Q: The target is the MD-2-related lipid-recognition domain-containing protein from Drosophila.

Target sequence: MNYRAWIYLIGFVTSLSVAQAKRNLTIDLANLTCILVDPSYGKELTCVVHRRRPEPMISARFKLVKTVSKFNIHFYVDIIKSDNSIIKLGNSQVDGCKYLKLMYNDNMYGKLYKRVQQHSNLPKKCPIPGNKLFEIRNYTVQADDYPPAVPEFTFRLTLKILKDDNLVAIIFFVASTIY

Starting binder: MTLEEAKEYQKEFAKSLPPEMAKNLEKMAKKLAEEVNKEGKKDADSASAYAILAVILIFFPIH

Predicted starting complex, target first:
């Protein structure tokens, strides 16, 4: 038996173990708020959570005034404890155009976004065309999209979209993991 | 998921990120593990906290 057959067997077994570990987890979407701060850069920004059983669905729309070749995203991550106190985990700033490329990579990170891609026409790279409608329609997060064995927690994610150091948009997201 | 499975997930996931992004997520995971341990619970490790942050990343909307 050659090492290539052994490699395939190990990969197969690993895939089965991951699939079995992802059961019974749901995500409760408590809030999704999208704010267009500077209308000179955007014509539309809306987001909606459709609260349907068994899982909530997310829809979002945006349209730019002009083509964008460069932008930044500033992330803030907070954990909300059961007594409503906040743990501020930190923040990070990324090049938005570089981040778009990450979402479409054929790797572990890009895999997280594959279902979003199937329900959207989001831009794949910069430049992002102006006056074009981009949408996510009826996206649901399913158990298979999660990393395995996630503990129960509530988190808040704040995204600030910046162009030329000007705040263009803010997105607030609050969700909980529930078993 | 066992502790060893969580460590392997963290290692493979970090390879798919730019180094600075991976470093920042590791810092956040360590801080989360420290906060959980202050509650008098079992020792939490950074690998379990890293899995939490990976879930958070799924919800990053892009425009």
């Amino acid at each position: 038996m050659n090492y290539r057959a052994w490699i395939y067997l190990i990969g197969f077994v690993t895939s089965l173990s991951v699939a079995q570990a992802k059961r019974n987890l749901t995500i409760d979407l408590a809030n999704l708020t999208c704010i267009l701060v500077d209308p000179s850069y955007g014509k539309e920004l809306t987001c909606v959570v459709h609260r349907r059983r068994p899982e909530p669905m997310i829809s979002a729309r945006f349209k730019l005034v002009k083509t964008v070749s460069k932008f930044n995203i500033h992330f803030y991550v907070d954990i909300i404890k059961s007594d409503n106190s906040i743990i501020k985990l930190g923040n990070s700033q990324v090049d938005g155009c570089k981040y778009l490329k990450l979402m479409y990579n054929d790797n572990m990170y890009g895999k997280l976004y594959k279902r979003v891609q199937q329900h959207s026409n989001l831009p794949k790279k910069c430049p992002i065309p102006g006056n074009k409608l981009f949408e996510i329609r009826n996206y649901t997060v399913q158990a298979d999209d999660y990393p395995p064995a996630v503990p129960e927690f509530t988190f808040r994610l704040t995204l600030k979209i910046l162009k030329d150091d000007n705040l263009v948009a803010i997105i607030f997201f609050v969700a909980s993991t529930i078993y | 998921m066992t502790l060893e499975e969580a460590k392997e997930y963290q290692k493979e996931f970090a390879k798919s990120l730019p180094p600075e992004m991976a470093k920042n997520l590791e810092k956040m995971a360590k801080k989360l593990a420290e906060e959980v341990n202050k509650e008098g619970k079992k020792d939490a490790d950074s690998a379990s906290a890293y899995a939490i942050l990976a879930v958070i990343l799924i919800f990053f909307p892009i425009h």

A: The structures and the direction of each binding change are computed predictions, unconfirmed by measurement.

Q: How do the binder swaps I58Q, F60L and H63F affect recognition of the target?

A: Predicted recognition improves, making this the parent, the design that further swaps build on. Binder His63 only grazes the target, whereas Phe63 rests against its hydrophobic Leu159, Ile171 and Phe173. Binder Gln58 hydrogen-bonds to the backbone of target Asp145, and binder Leu60 trades some packing for a backbone hydrogen bond to target Tyr99. Any of these could contribute.

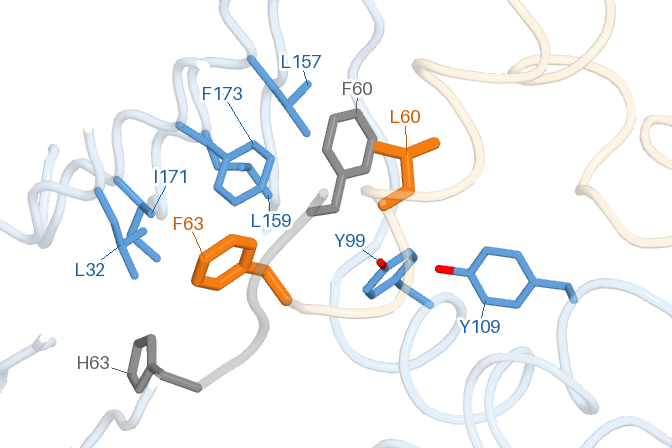
H63F and F60L near target Tyr99, Leu159 and Phe173, with old side chains gray, new ones orange and target residues blue. These views use one predicted model apiece and draw its polar contacts as dashes; the text goes by what most predictions agree on, which may be fewer bonds.

Q: Are L3I, P18D, I56M and F63Y likely to hurt the interaction?

A: Yes, they are predicted to, so the parent stays. Binder Tyr63 leaves the hydrophobic patch for target Phe62, Phe71 and Ile161, perhaps because its hydroxyl is costly to bury there. Binder Asp18 loses proline's contact with target Leu102, and binder Met56 loses target Val77, so the blame may be shared.

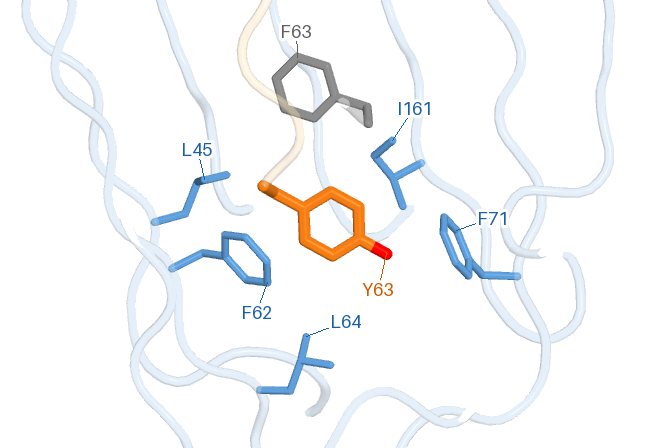
F63Y with target Phe62, Phe71 and Ile161.

Q: Tighter or looser binding after L3K, Y9H, S16M and A47S?

A: Neither, really, in the prediction, and the parent is kept. Binder Met16 picks up target Met108, while binder His9 largely gives up tyrosine's contact with it, so the two may offset each other. Binder positions 3 and 47 make no lasting contact.

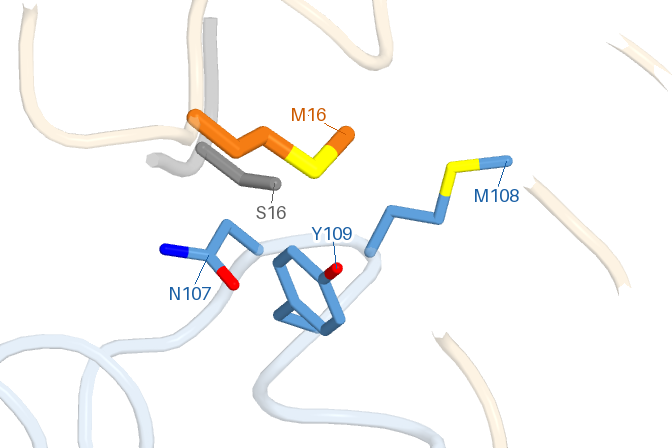
S16M beside target Asn107, Met108 and Tyr109.

Q: True or false: with M21L, Q58M and F59M, the binder no longer binds as well as the parent.

A: False; it is predicted to bind about as well, though the swaps are not kept. Binder Met58 loses the hydrogen bond to target Asp145 but adds packing against target Leu112 and Pro147, plausibly an even trade. Binder Leu21 and Met59 retain their predecessors' hydrophobic partners.

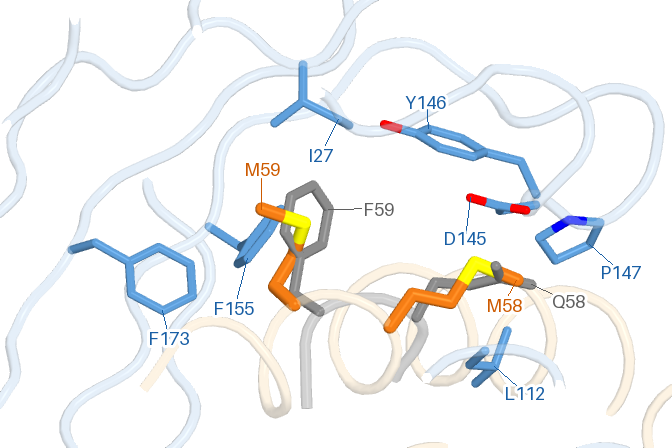
F59M and Q58M among target Leu112, Asp145, Phe155 and Phe173.

Q: What do L25W, A44Y and F59Y do to recognition?

A: Modelled recognition looks essentially the same, so the parent stands. Binder Tyr59 keeps its hydrophobic neighbours and hydrogen-bonds to target Tyr146, and binder Tyr44 reaches target Pro151. However, binder Trp25 and Met21 both lose target Phe75, which may cancel those gains.

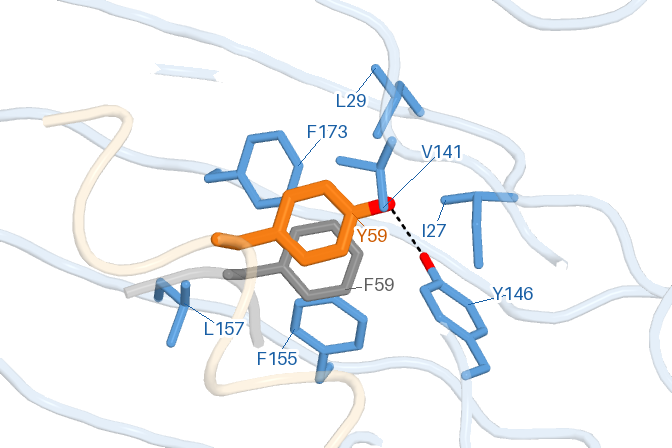
F59Y with target Ile27, Tyr146 and Phe155.

Q: Would S16D, L17K, I52P and I56W harm the interaction?

A: Yes, harm is predicted, and they are dropped. The binder cannot be placed reliably, so any explanation is tentative. In the parent, its Ile52 and Ile56 both touch target Phe153. Proline could disrupt their helix, the binder's third, and tryptophan could crowd the site.

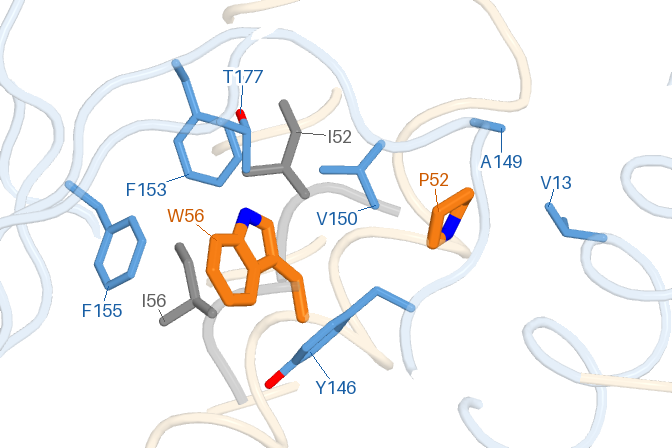
I56W and I52P with target Val150, Phe153 and Phe155.

Q: Is binding tighter or looser with M1H, D43Y, A51Y and I52E?

A: Neither, by the prediction, so the parent is unchanged. Binder His1 loses methionine's contact with target Pro147, while binder Tyr51 gains that partner and packs against target Val150. Binder Glu52 still lies against target Pro151 and Phe153, perhaps using the nonpolar stem of its side chain.

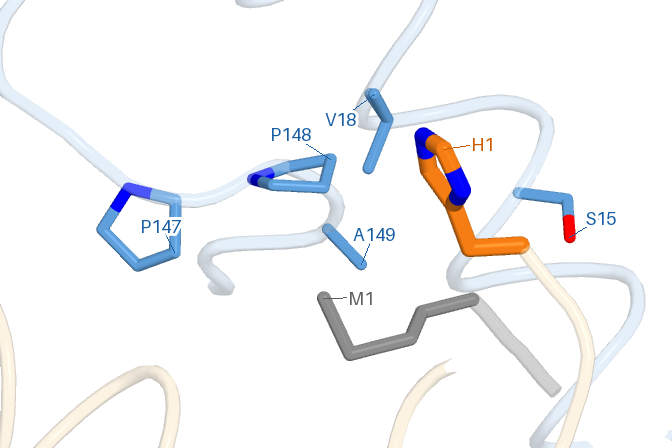
M1H with target Pro147, Pro148 and Ala149.

Q: True or false: L3F, N24S and F59I weaken binding relative to the parent.

A: False; computed binding is about equal, and the parent remains. Binder Ser24 preserves the hydrogen bond to target Ser92. Binder Ile59 exchanges target Ile27 for Leu157 while keeping the other hydrophobic partners, which suggests that this position does not need a ring.

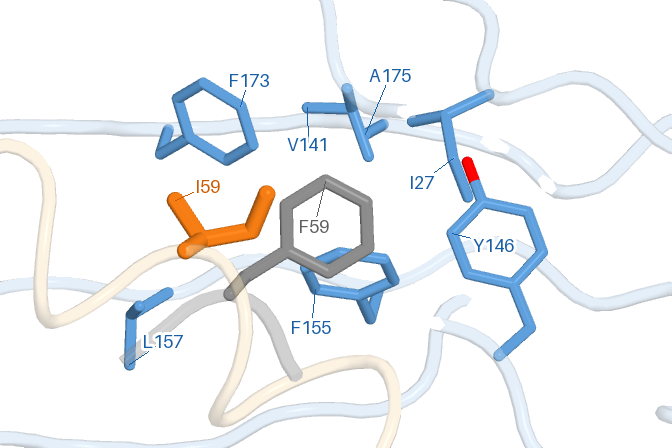
F59I among target Val141, Phe155, Leu157 and Phe173.

Q: How does recognition respond to L3I, E35Q, A44S and I62Y?

A: It is predicted to suffer, so these swaps are discarded. Binder Ile62 lies against target Tyr139, but the bulkier tyrosine meets target Ile58 instead, possibly a poorer fit. Binder Gln35 keeps target Ile87, and the other two positions make no steady contact. That makes I62Y a suspect, though it is not isolated.

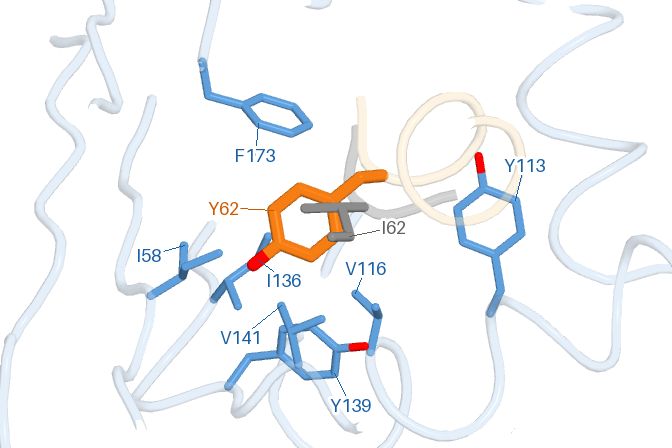
I62Y with target Ile58 and Tyr139.

Q: Is the interaction likely to suffer from P18W, M28N and V55W?

A: Yes, the predicted loss is large, and the parent stays. No trustworthy pose emerges, leaving only the old contacts as clues. Binder Met28 lies across target strand residues Val77, Leu89, Gly90 and Asn91, which a short, polar asparagine may cover poorly. Tryptophan may also be too big where binder Val55 meets target Val150 and Phe153.

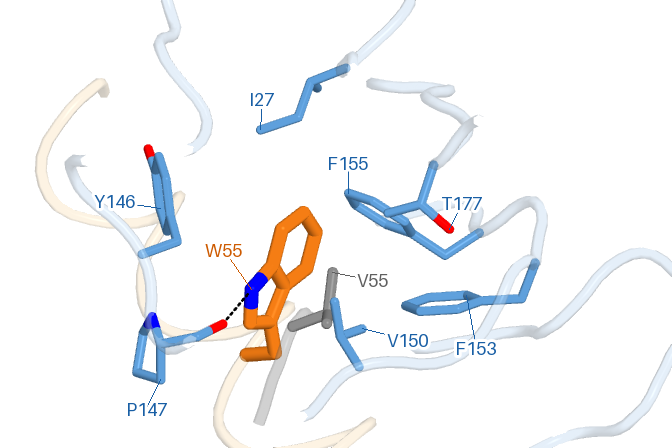
V55W with target Tyr146, Val150 and Phe153.

Q: Tighter or looser after S16D, L32V, E39V and Q58I?

A: Looser, in the prediction, so none is kept. The new arrangement is too uncertain to read contacts from. Chemically, valine cannot keep binder Glu39's salt bridge to target Lys81, nor can isoleucine supply binder Gln58's side-chain hydrogen bond. S16D appears in a losing set again, but never alone.

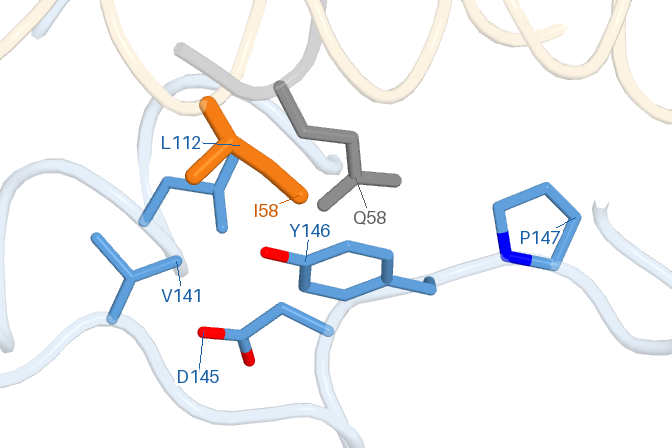
Q58I with target Leu112, Asp145 and Tyr146.

Q: True or false: with P18I, M28Y and L32I, binding falls short of the parent's.

A: True, it is predicted to bind less well, and the parent is retained. Binder Tyr28 gains a hydrogen bond to the backbone of target Asn91 but loses target Val77. Binder Ile18 trades target Leu102 for Val94, while binder Ile32 keeps target Leu89. The new bond may not repay the lost packing.

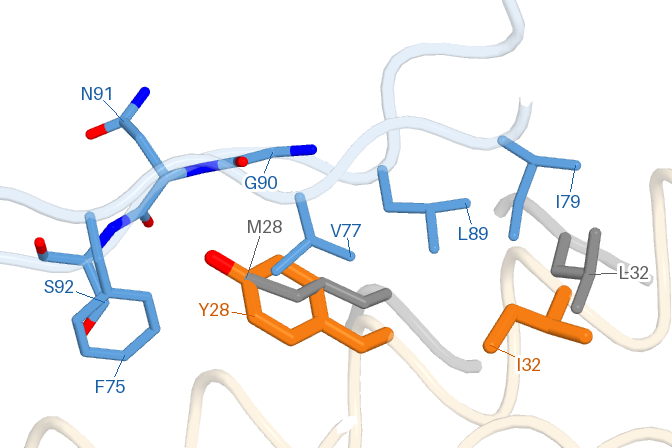
M28Y and L32I with target Val77, Leu89 and Asn91.

Q: What is the effect of M28R, A44G and A51S on recognition?

A: Computed recognition suffers, so the parent holds. Binder Arg28 gives up target Val77, Gly90 and Asn91 and hydrogen-bonds to target Ser92, which binder Asn24 releases. A charge may suit this partly hydrophobic surface poorly, and Gly44 could loosen the binder's third helix.

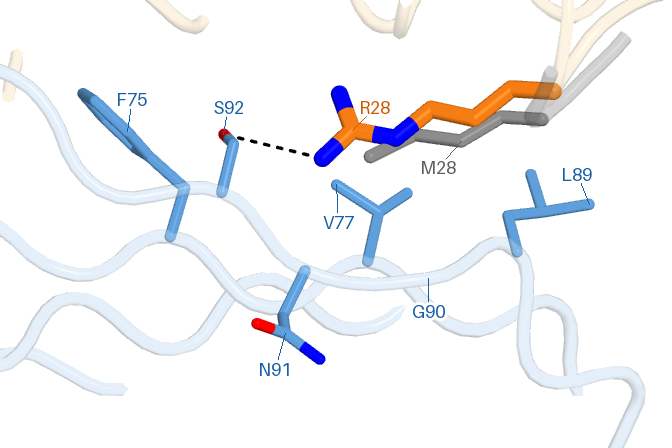
M28R with target Val77, Leu89 and Ser92.

Q: Are N24E, D45S, L53N and F63L likely to hurt?

A: Yes, weaker binding is expected, and they are left behind. Binder Leu63 keeps target Leu159 and Ile171 but misses Phe173, suggesting that the larger ring fills this site better. Binder Glu24 bonds to the backbone of target Asn91, while binder Met28 loses that residue and target Gly90, another possible cost.

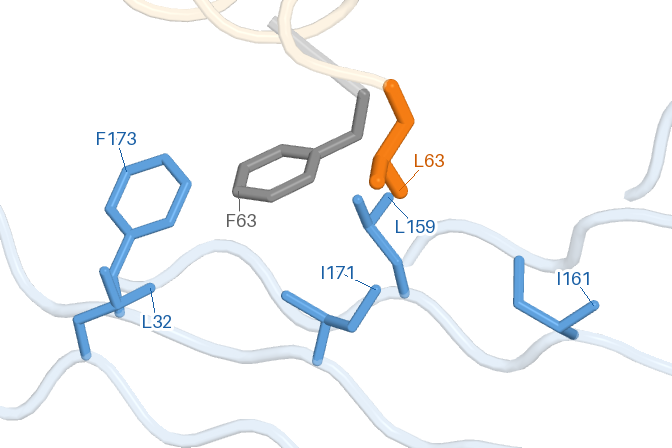
F63L with target Leu159, Ile171 and Phe173.

Q: Do Q10F, S16T and S48D make binding tighter or looser?

A: Much tighter, in the prediction, and this step gives the new parent. Binder Asp48 touches target Pro151, where serine has no steady contact. Binder Thr16 keeps target Asn107 but loses Tyr109, and binder Phe10 has no lasting partner. As the pose shifts, the binder's Tyr9, Ala51 and Ile56 gain target Asp145, Pro147 and Leu157, respectively. These modest changes do not explain so large a gain.

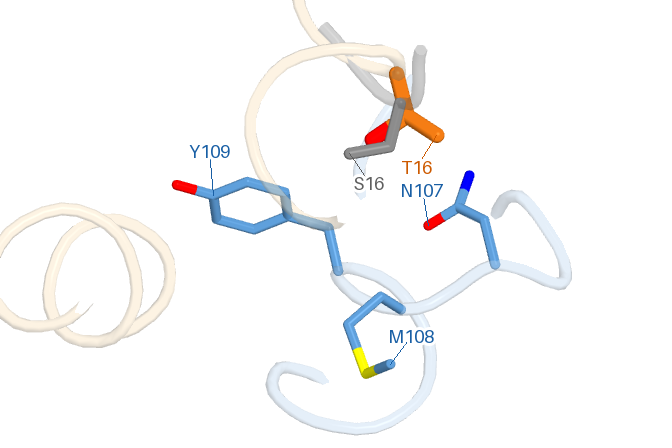
S16T beside target Asn107, Met108 and Tyr109.

Q: True or false: after K31D, E34K, L57A and P61K, the binder binds less well than this parent.

A: False; it is predicted to bind better, and the swaps are kept. The contacts do not show why. Binder Asp31 and Ala57 lose hydrogen bonds to target Lys88 and Tyr109, respectively, and binder Lys61 keeps only target Met103 of proline's partners. Removing that proline might relieve strain in the third helix.

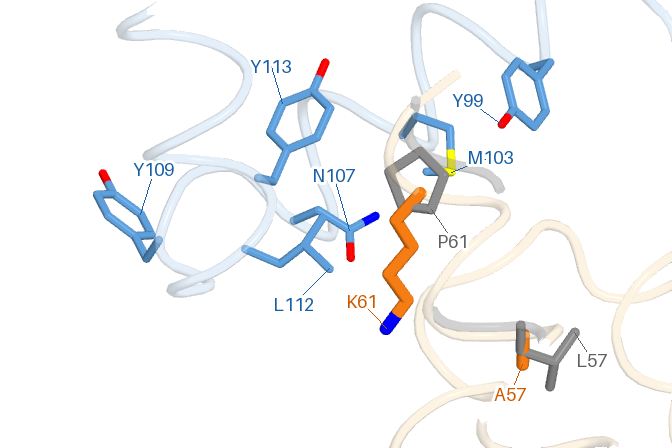
P61K and L57A with target Met103, Tyr109 and Leu112.

Q: Which design is best overall?

A: This one, predicted to bind far better than the start, with a confidently modelled interface. It carries I58Q, F60L and H63F, then Q10F, S16T and S48D, then K31D, E34K, L57A and P61K.

Final binder: MTLEEAKEYFKEFAKTLPPEMAKNLEKMAKDLAKEVNKEGKKDADSADAYAILAVIAQFLKIF

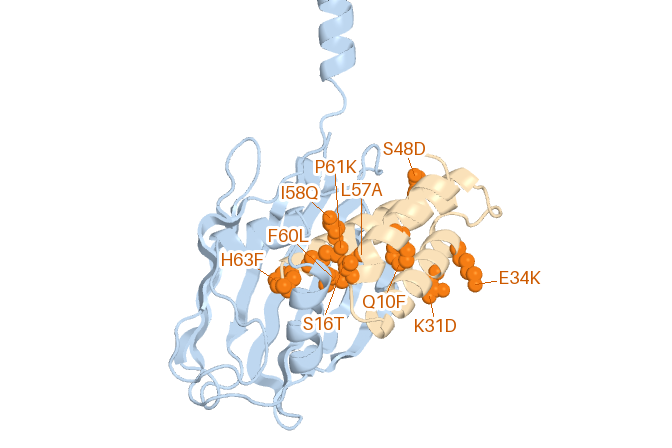
The final complex, with the target pale blue, the binder pale orange and side chains that differ from the start as orange spheres.

Q: What does this target want from a binder?

A: The predictions favor a largely hydrophobic third helix, with binder Val55, Ile56, Phe59 and Leu60 against target strand residues such as Phe153, Phe155 and Leu157. Binder position 59 tolerates methionine, tyrosine or isoleucine, while position 63 does best with phenylalanine beside target Leu159 and Phe173. They also favor binder Pro18 by target Leu102, and the binder's flexible, nonpolar Met28 across target Val77 and Leu89.

Around that core, the favored design has polar Thr16, Asn24 and Gln58 hydrogen-bonding to target Asn107, Ser92 and Asp145, though serine at 24 and methionine at 58 appear tolerable.

The predictions argue against binders that replace Pro18, Met28 or Phe63, or that carry aspartate at 16, proline at 52, tryptophan at 55 or 56, or tyrosine at 62. Because the swaps all come in groups, each of these preferences is an inference.